# Refining an antibody Fv against YhcO

The target is the uncharacterized protein YhcO from Escherichia coli O157:H7.

Target sequence: MNIYTFDFDEIESQEDFYRDFSQTFGLAKDKVRDLDSLWDVLMNDVLPLPLEIEFVHLGEKTRRRFGALILLFDEAEEELEGHLRFNVRH

Starting Fv, numbered sequentially along each chain: VH: QVQLVQSGAEVKKPGASVKVSCKASGYTFTKYSINWVRQAPGQGLEWMGDIDIDDGTTQYDKKFQGRVTMTRDTSISTAYMELSRLRSDDTAVYYCARDVNFKLLRGTLDVWGQGTTVTVSS VL: DIQMTQSPSFLSASVGDRVTITCRASQGISSYLAWYQQKPEKAPKRLIYADGYLSSGVPSRFSGSGSGTEFTLTISSLQPEDFATYYCQQAYSRPLTFGQGTKLEIK

Folding the sequences together gives this model.
């Protein structure tokens, strides 16, 4: 199972995350640009499952700012029955 | 491309039933819900119910309870809505719409079918 | 059931105007509120979900705000393609319910 790490010391906005996510998985420009399109990519057999997504360097302020992303990946892990794993550190 | 394509217009007599189909493409059908919403001529939008495509669980508005049945066939990515004992006030455009199964988005309808006109007249 | 009441029912405005449409829920719905645009003989199109999040491809002149029971849709500079009927819809609980609609017409 491959682990893909996203560093929130370097990610400052949701747009930064979408860009980095798209680069990580080789997705076309604008395929992931909001919560809707991110959910679609996770649910529609686009990614090489099984895999793990890891958010690192998430402080309290950053956790609040990215709360919707965290919730989305938590729910995706449940919906995909653990074939997507999601972990947050710090 | 995510798309919902509905069956064609229907003309029915009072007392009959109608079954409208909604074929999904461009996404993993079982990972979403399908809602059915109707609109009488010149009127607003009225939610009828939804079906969880994965497990087939349904919820209906009490107005339609006992007359509506929502089903799906996952082998052909198609949802169905059947309304029985039709009355003239069931004349409407019937839409299927995709419900995104993520907490912040749940219950909002991101993709709609083109609509199916059902006319109930003597 | 949660009743959604929109105001106004009809709105006449000119291109370039700032318009607001309000939606009131009969009980608290947190931020589980969506806005739809519908043009004649077309299916509705979702504009906004979770109160303030824009759907993909929706111009930034559209914005949503509010929480609890009072919500607004704002169009900051009205364009010719924005003349349509607008619906709010609560997604807090079943049955899902829509406002009665606001028809936005050219002045």
């Amino acid at each position: 199972m491959n682990i893909y790490t996203f560093d929130f010391d370097e990610i400052e906005s949701q747009e930064d995350f979408y860009r980095d996510f798209s680069q990580t998985f080789g997705l076309a420009k604008d395929k992931v640009r909001d919560l809707d399109s991110l959910w679609d990519v996770l649910m529609n057999d686009v990614l090489p499952l099984p895999l793990e997504i890891e958010f690192v360097h998430l402080g309290e302020k950053t956790r609040r700012r990215f709360g919707a992303l965290i919730l989305l990946f938590d729910e995706a892990e449940e919906e995909l029955e653990g074939h997507l794993r999601f972990n947050v550190r710090h | 491309q995510v798309q919902l394509v509905q069956s064609g217009a229907e003309v029915k007599k009072p007392g009959a039933s109608v079954k409208v189909s909604c074929k999904a493409s461009g996404y993993t059908f079982t990972k979403y819900s399908i809602n059915w919403v109707r609109q009488a001529p010149g009127q607003g939008l009225e939610w009828m119910g939804d079906i969880d495509i994965d497990d087939g669980t349904t919820q209906y508005d009490k107005k339609f309870q006992g007359r509506v049945t929502m089903t799906r066939d996952t082998s052909i990515s198609t949802a169905y809505m059947e309304l029985s004992r039709l009355r003239s006030d069931d004349t409407a455009v019937y839409y299927c719409a995709r419900d995104v199964n993520f907490k912040l988005l749940r219950g909002t309808l991101d993709v709609w079918g083109q609509g199916t006109t059902v006319t109930v007249s003597s | 059931d949660i009743q959604m009441t929109q105001s106004p029912s009809f709105l006449s405005a000119s291109v370039g105007d700032r318009v607001t449409i309000t939606c009131r829920a009969s009980q608290g719905i947190s931020s589980y509120l969506a806005w739809y645009q519908q043009k004649p003989e077309k299916a509705p199109k979702r504009l906004i979900y979770a109160d303030g999040y824009l759907s993909s491809g929706v111009p930034s002149r559209f914005s949503g705000s509010g929480s609890g029971t009072e919500f607004t849709l704002t169009i900051s500079s009205l364009q010719p393609e924005d003349f349509a009927t607008y619906y709010c819809q609560q997604a807090y609980s079943r049955p899902l319910t829509f406002g009665q609609g606001t028809k936005l017409e050219i002045k």

All structures and changes in binding described here are computed predictions, not measurements.

## Candidate 1

With heavy-chain K31F and K103P, the Fv is predicted to bind more weakly than the starting design, which remains the baseline. In CDR-H1, K31 originally touches target M43 and hydrogen-bonds to the E79 backbone. In CDR-H3, K103 lies against target L71 and bonds through its backbone to E75. Proline cannot donate a backbone hydrogen bond, a possible cause, but the candidate has no reliable pose to confirm it.

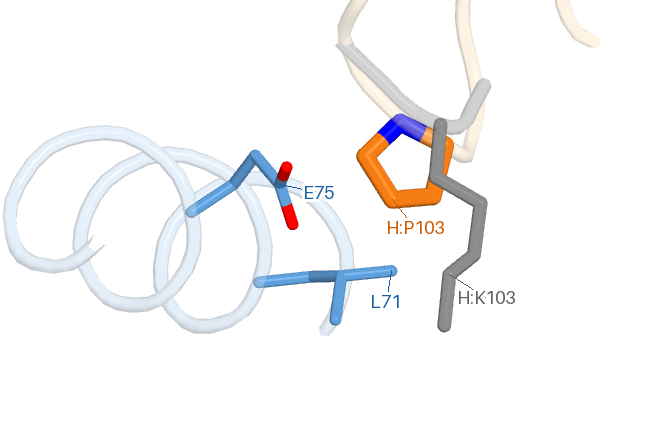
Heavy-chain K103P near target L71 and E75, with the old side chain gray, the new one orange and target residues blue. Dashes in these pictures mark polar contacts in a single prediction; the discussion ignores those that don't recur across predictions.

## Candidate 2

Heavy-chain T28I, K31F and K103P together make binding less likely, by the model. The baseline's T28, in CDR-H1, hydrogen-bonds to target N44 and the M43 backbone. Adding isoleucine there does not rescue the other two substitutions, and the pose is again too uncertain to interpret.

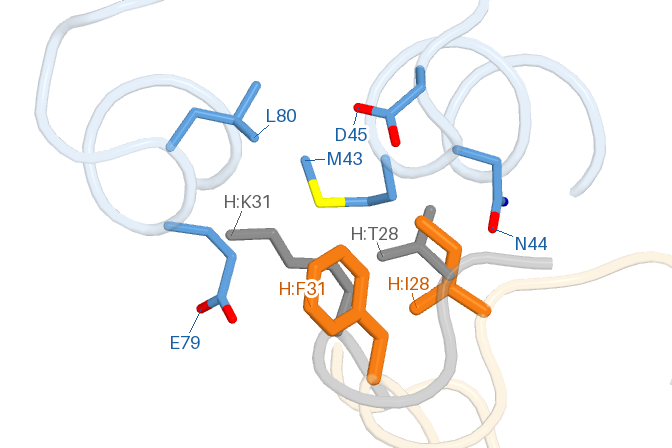
Heavy-chain T28I and K31F near target M43, N44, D45, E79 and L80.

## Candidate 3

Pairing heavy-chain T28I with light-chain Y32K gives tighter predicted binding, and both enter the baseline. Isoleucine gives up threonine's side-chain hydrogen bonds but keeps the backbone bond to target N44 and rests against that residue. Light-chain position 32, in CDR-L1, has no consistent target contact before or after. Heavy-chain K31 and K103 each lose some packing, so the contacts do not readily explain the gain.

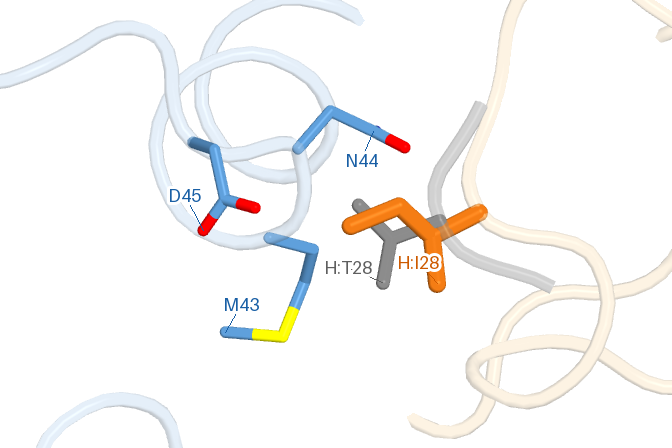
Heavy-chain T28I beside target M43, N44 and D45.

## Candidate 4

Heavy-chain K31D and Y32L leave the Fv far less likely to bind, by the model, and are dropped. The baseline's Y32, in CDR-H1, touches target W39 and hydrogen-bonds to D40 and N44. Leucine's side chain cannot make those bonds, and aspartate adds negative charge near an acidic surface. Either could be responsible, though no dependable pose emerges.

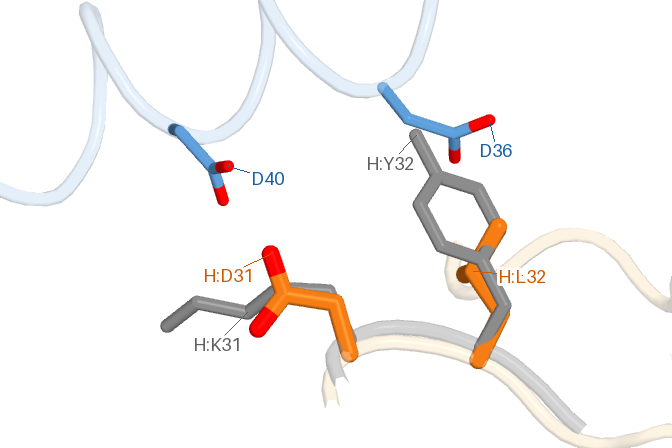
Heavy-chain Y32L and K31D with target D36 and D40, the old binder superimposed on the new pose.

## Candidate 5

The Fv carrying heavy-chain K31F and V100R is predicted to bind more tightly and becomes the baseline. Where lysine touches only target M43, phenylalanine also reaches E79 and L80. In CDR-H3, arginine keeps valine's contact with target W39 and adds salt bridges to D36 and D40 on the same helix. Broader packing or complementary charge could explain the gain. Phenylalanine's acceptance here also casts suspicion on the proline in candidates 1 and 2.

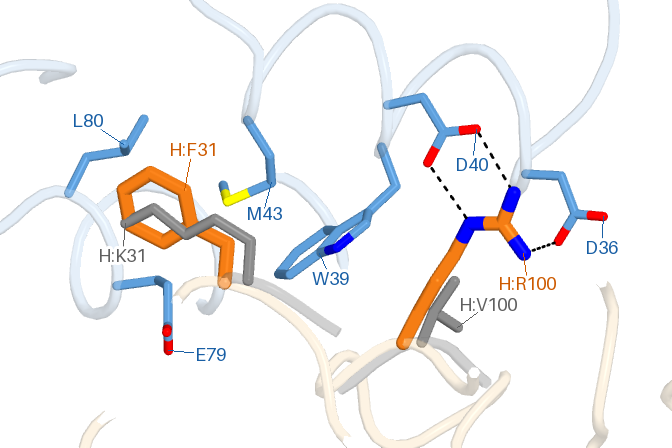
Heavy-chain K31F and V100R among target D36, W39, D40, M43, E79 and L80.

## Candidate 6

Heavy-chain F31K, R100L and D110G make binding more likely, by the model, and all carry forward. Lysine only grazes target M43 and L80, while leucine keeps the W39 contact without arginine's salt bridges. Glycine, however, removes a CDR-H3 carboxylate close to target D36 and D40, and relief from that repulsion may make arginine unnecessary. Light-chain Y53 also gains contact with target L35 and A68, and light-chain S56 forms a backbone hydrogen bond to D34.

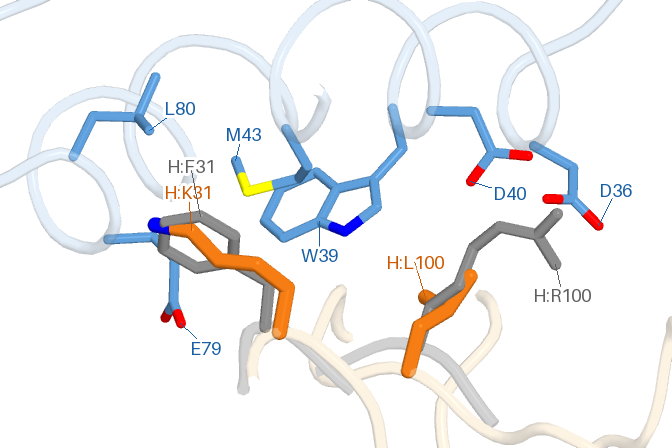
Heavy-chain R100L and F31K among target D36, W39, D40, M43, E79 and L80.

## Candidate 7

With heavy-chain K103V and light-chain L54N and S56Q, predicted binding tightens, and all three join the baseline. Valine packs against target L71 and E75 and preserves the backbone bond to E75. In CDR-L2, N54 merely brushes target D34. Glutamine keeps serine's backbone bond to D34 and adds hydrogen bonds to target S37 and the D30 and R33 backbones. Its long, neutral amide side chain seems well suited to this loop, although its contribution is not isolated. Light-chain framework residue Y49 also gains bonds to target D34 and the D36 backbone.

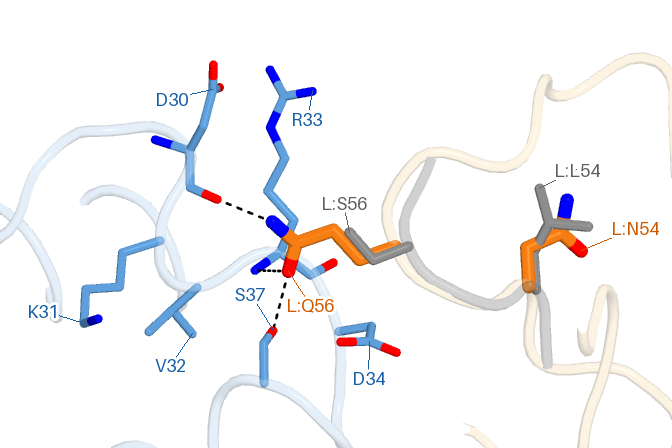
Light-chain S56Q and L54N beside target D30 to D34 and S37.

## Candidate 8

Light-chain Y53R and Q56S weaken predicted binding greatly, so the baseline stands. In CDR-L2, tyrosine spans target L35 and A68, whereas arginine touches only L35. Serine retains just the backbone bond to target D34, and light-chain Y49 loses its bond to that residue. Reduced nonpolar packing and a sparser hydrogen-bond network may both matter.

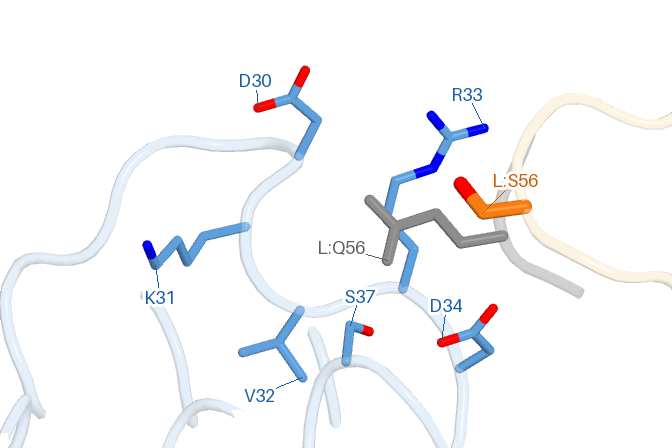
Light-chain Q56S beside target D30 to D34 and S37.

## Candidate 9

Combining heavy-chain V103P with light-chain Q56S makes the Fv much less likely to bind, by the model, and neither is kept. Proline still lies against target L71 and E75 but, lacking an amide hydrogen, loses the backbone bond to E75. Serine bonds to target R33 and D34 yet falls short of D30 and S37. The cost could come from either site.

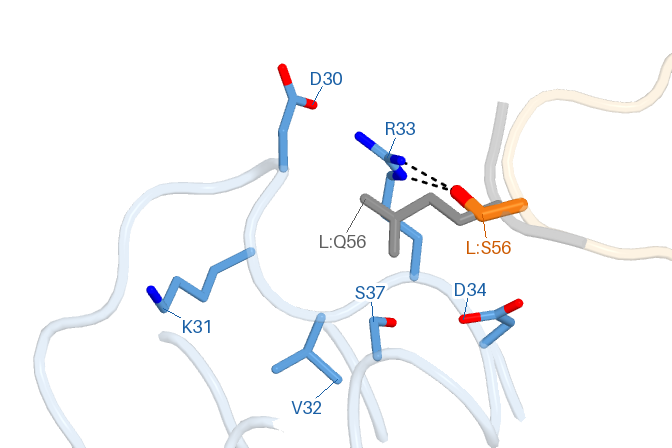
Light-chain Q56S near target D30, R33, D34 and S37.

## Candidate 10

Heavy-chain Y32L with light-chain D51K and Q56S is predicted to bind far more weakly and is set aside. The substitutions remove the tyrosine that bonds to target D40 and N44 and the glutamine that engages the loop around R33. The baseline's D51, in CDR-L2, makes no lasting target contact. Without a trustworthy pose, the new contacts are unknown.

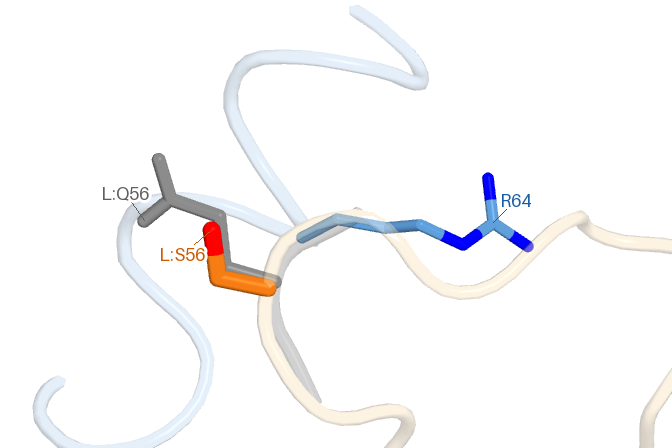
Light-chain Q56S with target R64, the old binder superimposed on the new pose.

## Candidate 11

Heavy-chain L100R and L105S, together with light-chain Q56S, make binding far less likely, by the model, leaving the baseline unchanged. Arginine regains its salt bridges to target D36 and D40, but S105 in CDR-H3 hardly reaches D36, where leucine packs. Light-chain S56 misses target D30 and S37, and heavy-chain V103 loses its backbone bond to E75. Added salt bridges apparently cannot offset these losses.

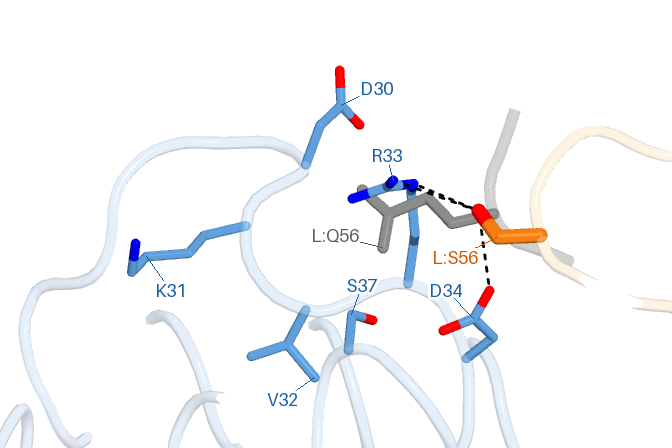
Light-chain Q56S alongside target D30 to D34 and S37.

## Candidate 12

With heavy-chain V103N and light-chain Q56E, the Fv is predicted to bind more weakly and is not retained. Asparagine keeps the backbone bond to target E75 but loses valine's packing on L71 and E75. Glutamate forms a salt bridge with target R33, yet it cannot donate hydrogen bonds to backbone carbonyls as glutamine can, which may be a poor exchange.

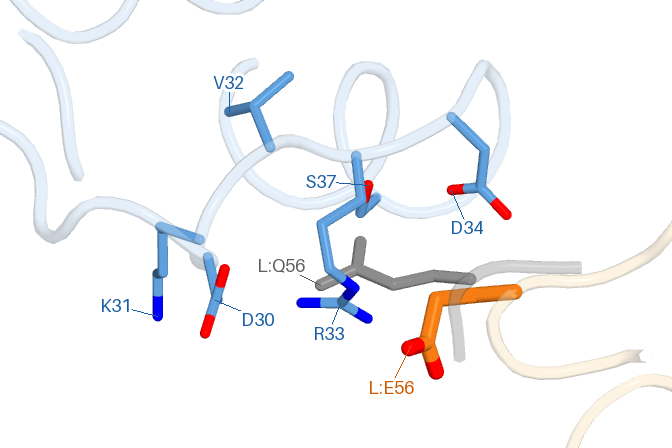
Light-chain Q56E beside target D30 to D34 and S37.

## Candidate 13

Heavy-chain I28N and L100F plus light-chain Q56D give much weaker predicted binding and are discarded. Asparagine adds hydrogen bonds to target D45 and the M43 backbone, and phenylalanine touches D36 as well as W39. Aspartate pairs with target R33 but sits near the similarly charged D34 and loses glutamine's side-chain bonds. Those costs, with lost bonds from light-chain Y49, plausibly outweigh the new contacts.

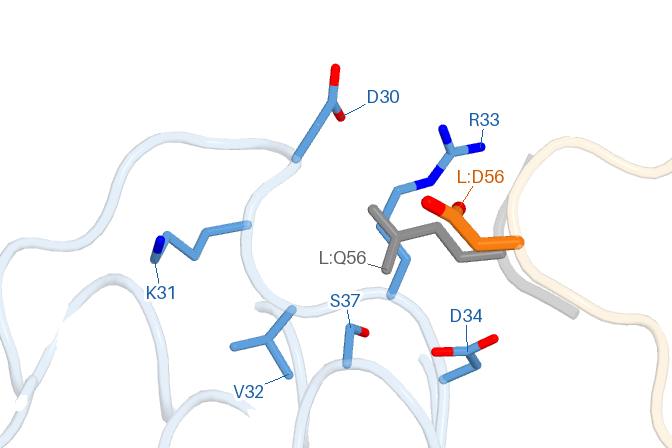
Light-chain Q56D near target D30, R33, D34 and S37.

## Candidate 14

Heavy-chain I28S, K31H and Y32H make binding much less likely, by the model, and the baseline holds. Serine keeps the backbone bond to target N44 but loses isoleucine's packing on N44 and D45. Both histidines touch target M43, and H31 bonds to E79, but H32 lacks tyrosine's bonds to D40 and N44, perhaps because it is shorter.

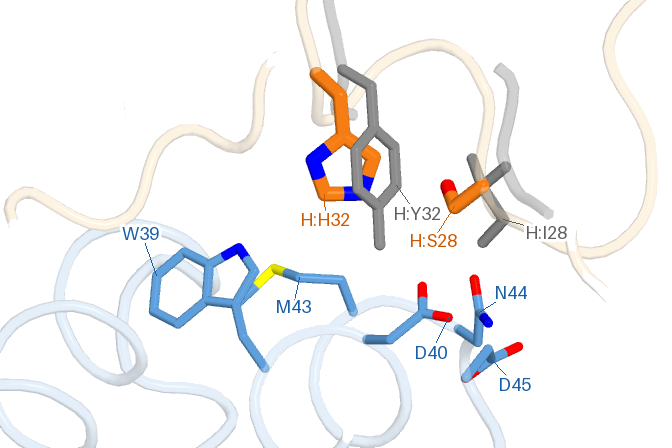
Heavy-chain I28S and Y32H among target W39, D40, M43, N44 and D45.

## The final design

Candidate 7 is the best overall and is predicted to bind far more tightly than the start, with a confidently modelled interface. It carries heavy-chain T28I, V100L, K103V and D110G, and light-chain Y32K, L54N and S56Q.

Final Fv: VH: QVQLVQSGAEVKKPGASVKVSCKASGYIFTKYSINWVRQAPGQGLEWMGDIDIDDGTTQYDKKFQGRVTMTRDTSISTAYMELSRLRSDDTAVYYCARDLNFVLLRGTLGVWGQGTTVTVSS VL: DIQMTQSPSFLSASVGDRVTITCRASQGISSKLAWYQQKPEKAPKRLIYADGYNSQGVPSRFSGSGSGTEFTLTISSLQPEDFATYYCQQAYSRPLTFGQGTKLEIK

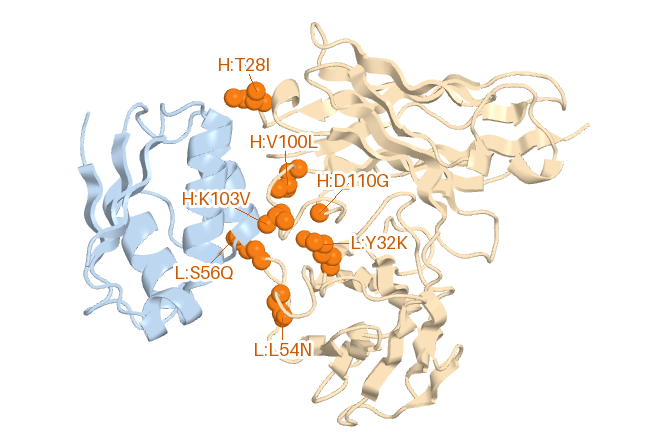
The final complex, with the target pale blue, the binder pale orange and side chains that differ from the start as orange spheres.

## What the predictions favor

Because substitutions always come in groups, preferences at individual positions are inferences. On YhcO's helices, the predictions favor nonpolar packing: heavy-chain L100 against W39, F102 among L35, W39, L71 and L72, V103 against L71 and L104 against A68, with light-chain Y53 across L35 and A68. Heavy-chain I28 and L105 add packing at target N44 and D36, respectively.

Polar partners complete the interface. Heavy-chain R98 and light-chain R46 form salt bridges with target D40 and D36, respectively. Tyrosines supply hydrogen bonds, heavy-chain Y32 to target D40 and N44 and light-chain Y49 to D34, while a long, neutral glutamine at light-chain 56 engages the target loop from D30 to D34.

The predictions argue against acidic side chains near target D34, D36 and D40, proline at heavy-chain 103, and replacing heavy-chain Y32 or light-chain Q56. They favor preserving this packing and hydrogen-bond network over trading it for extra salt bridges.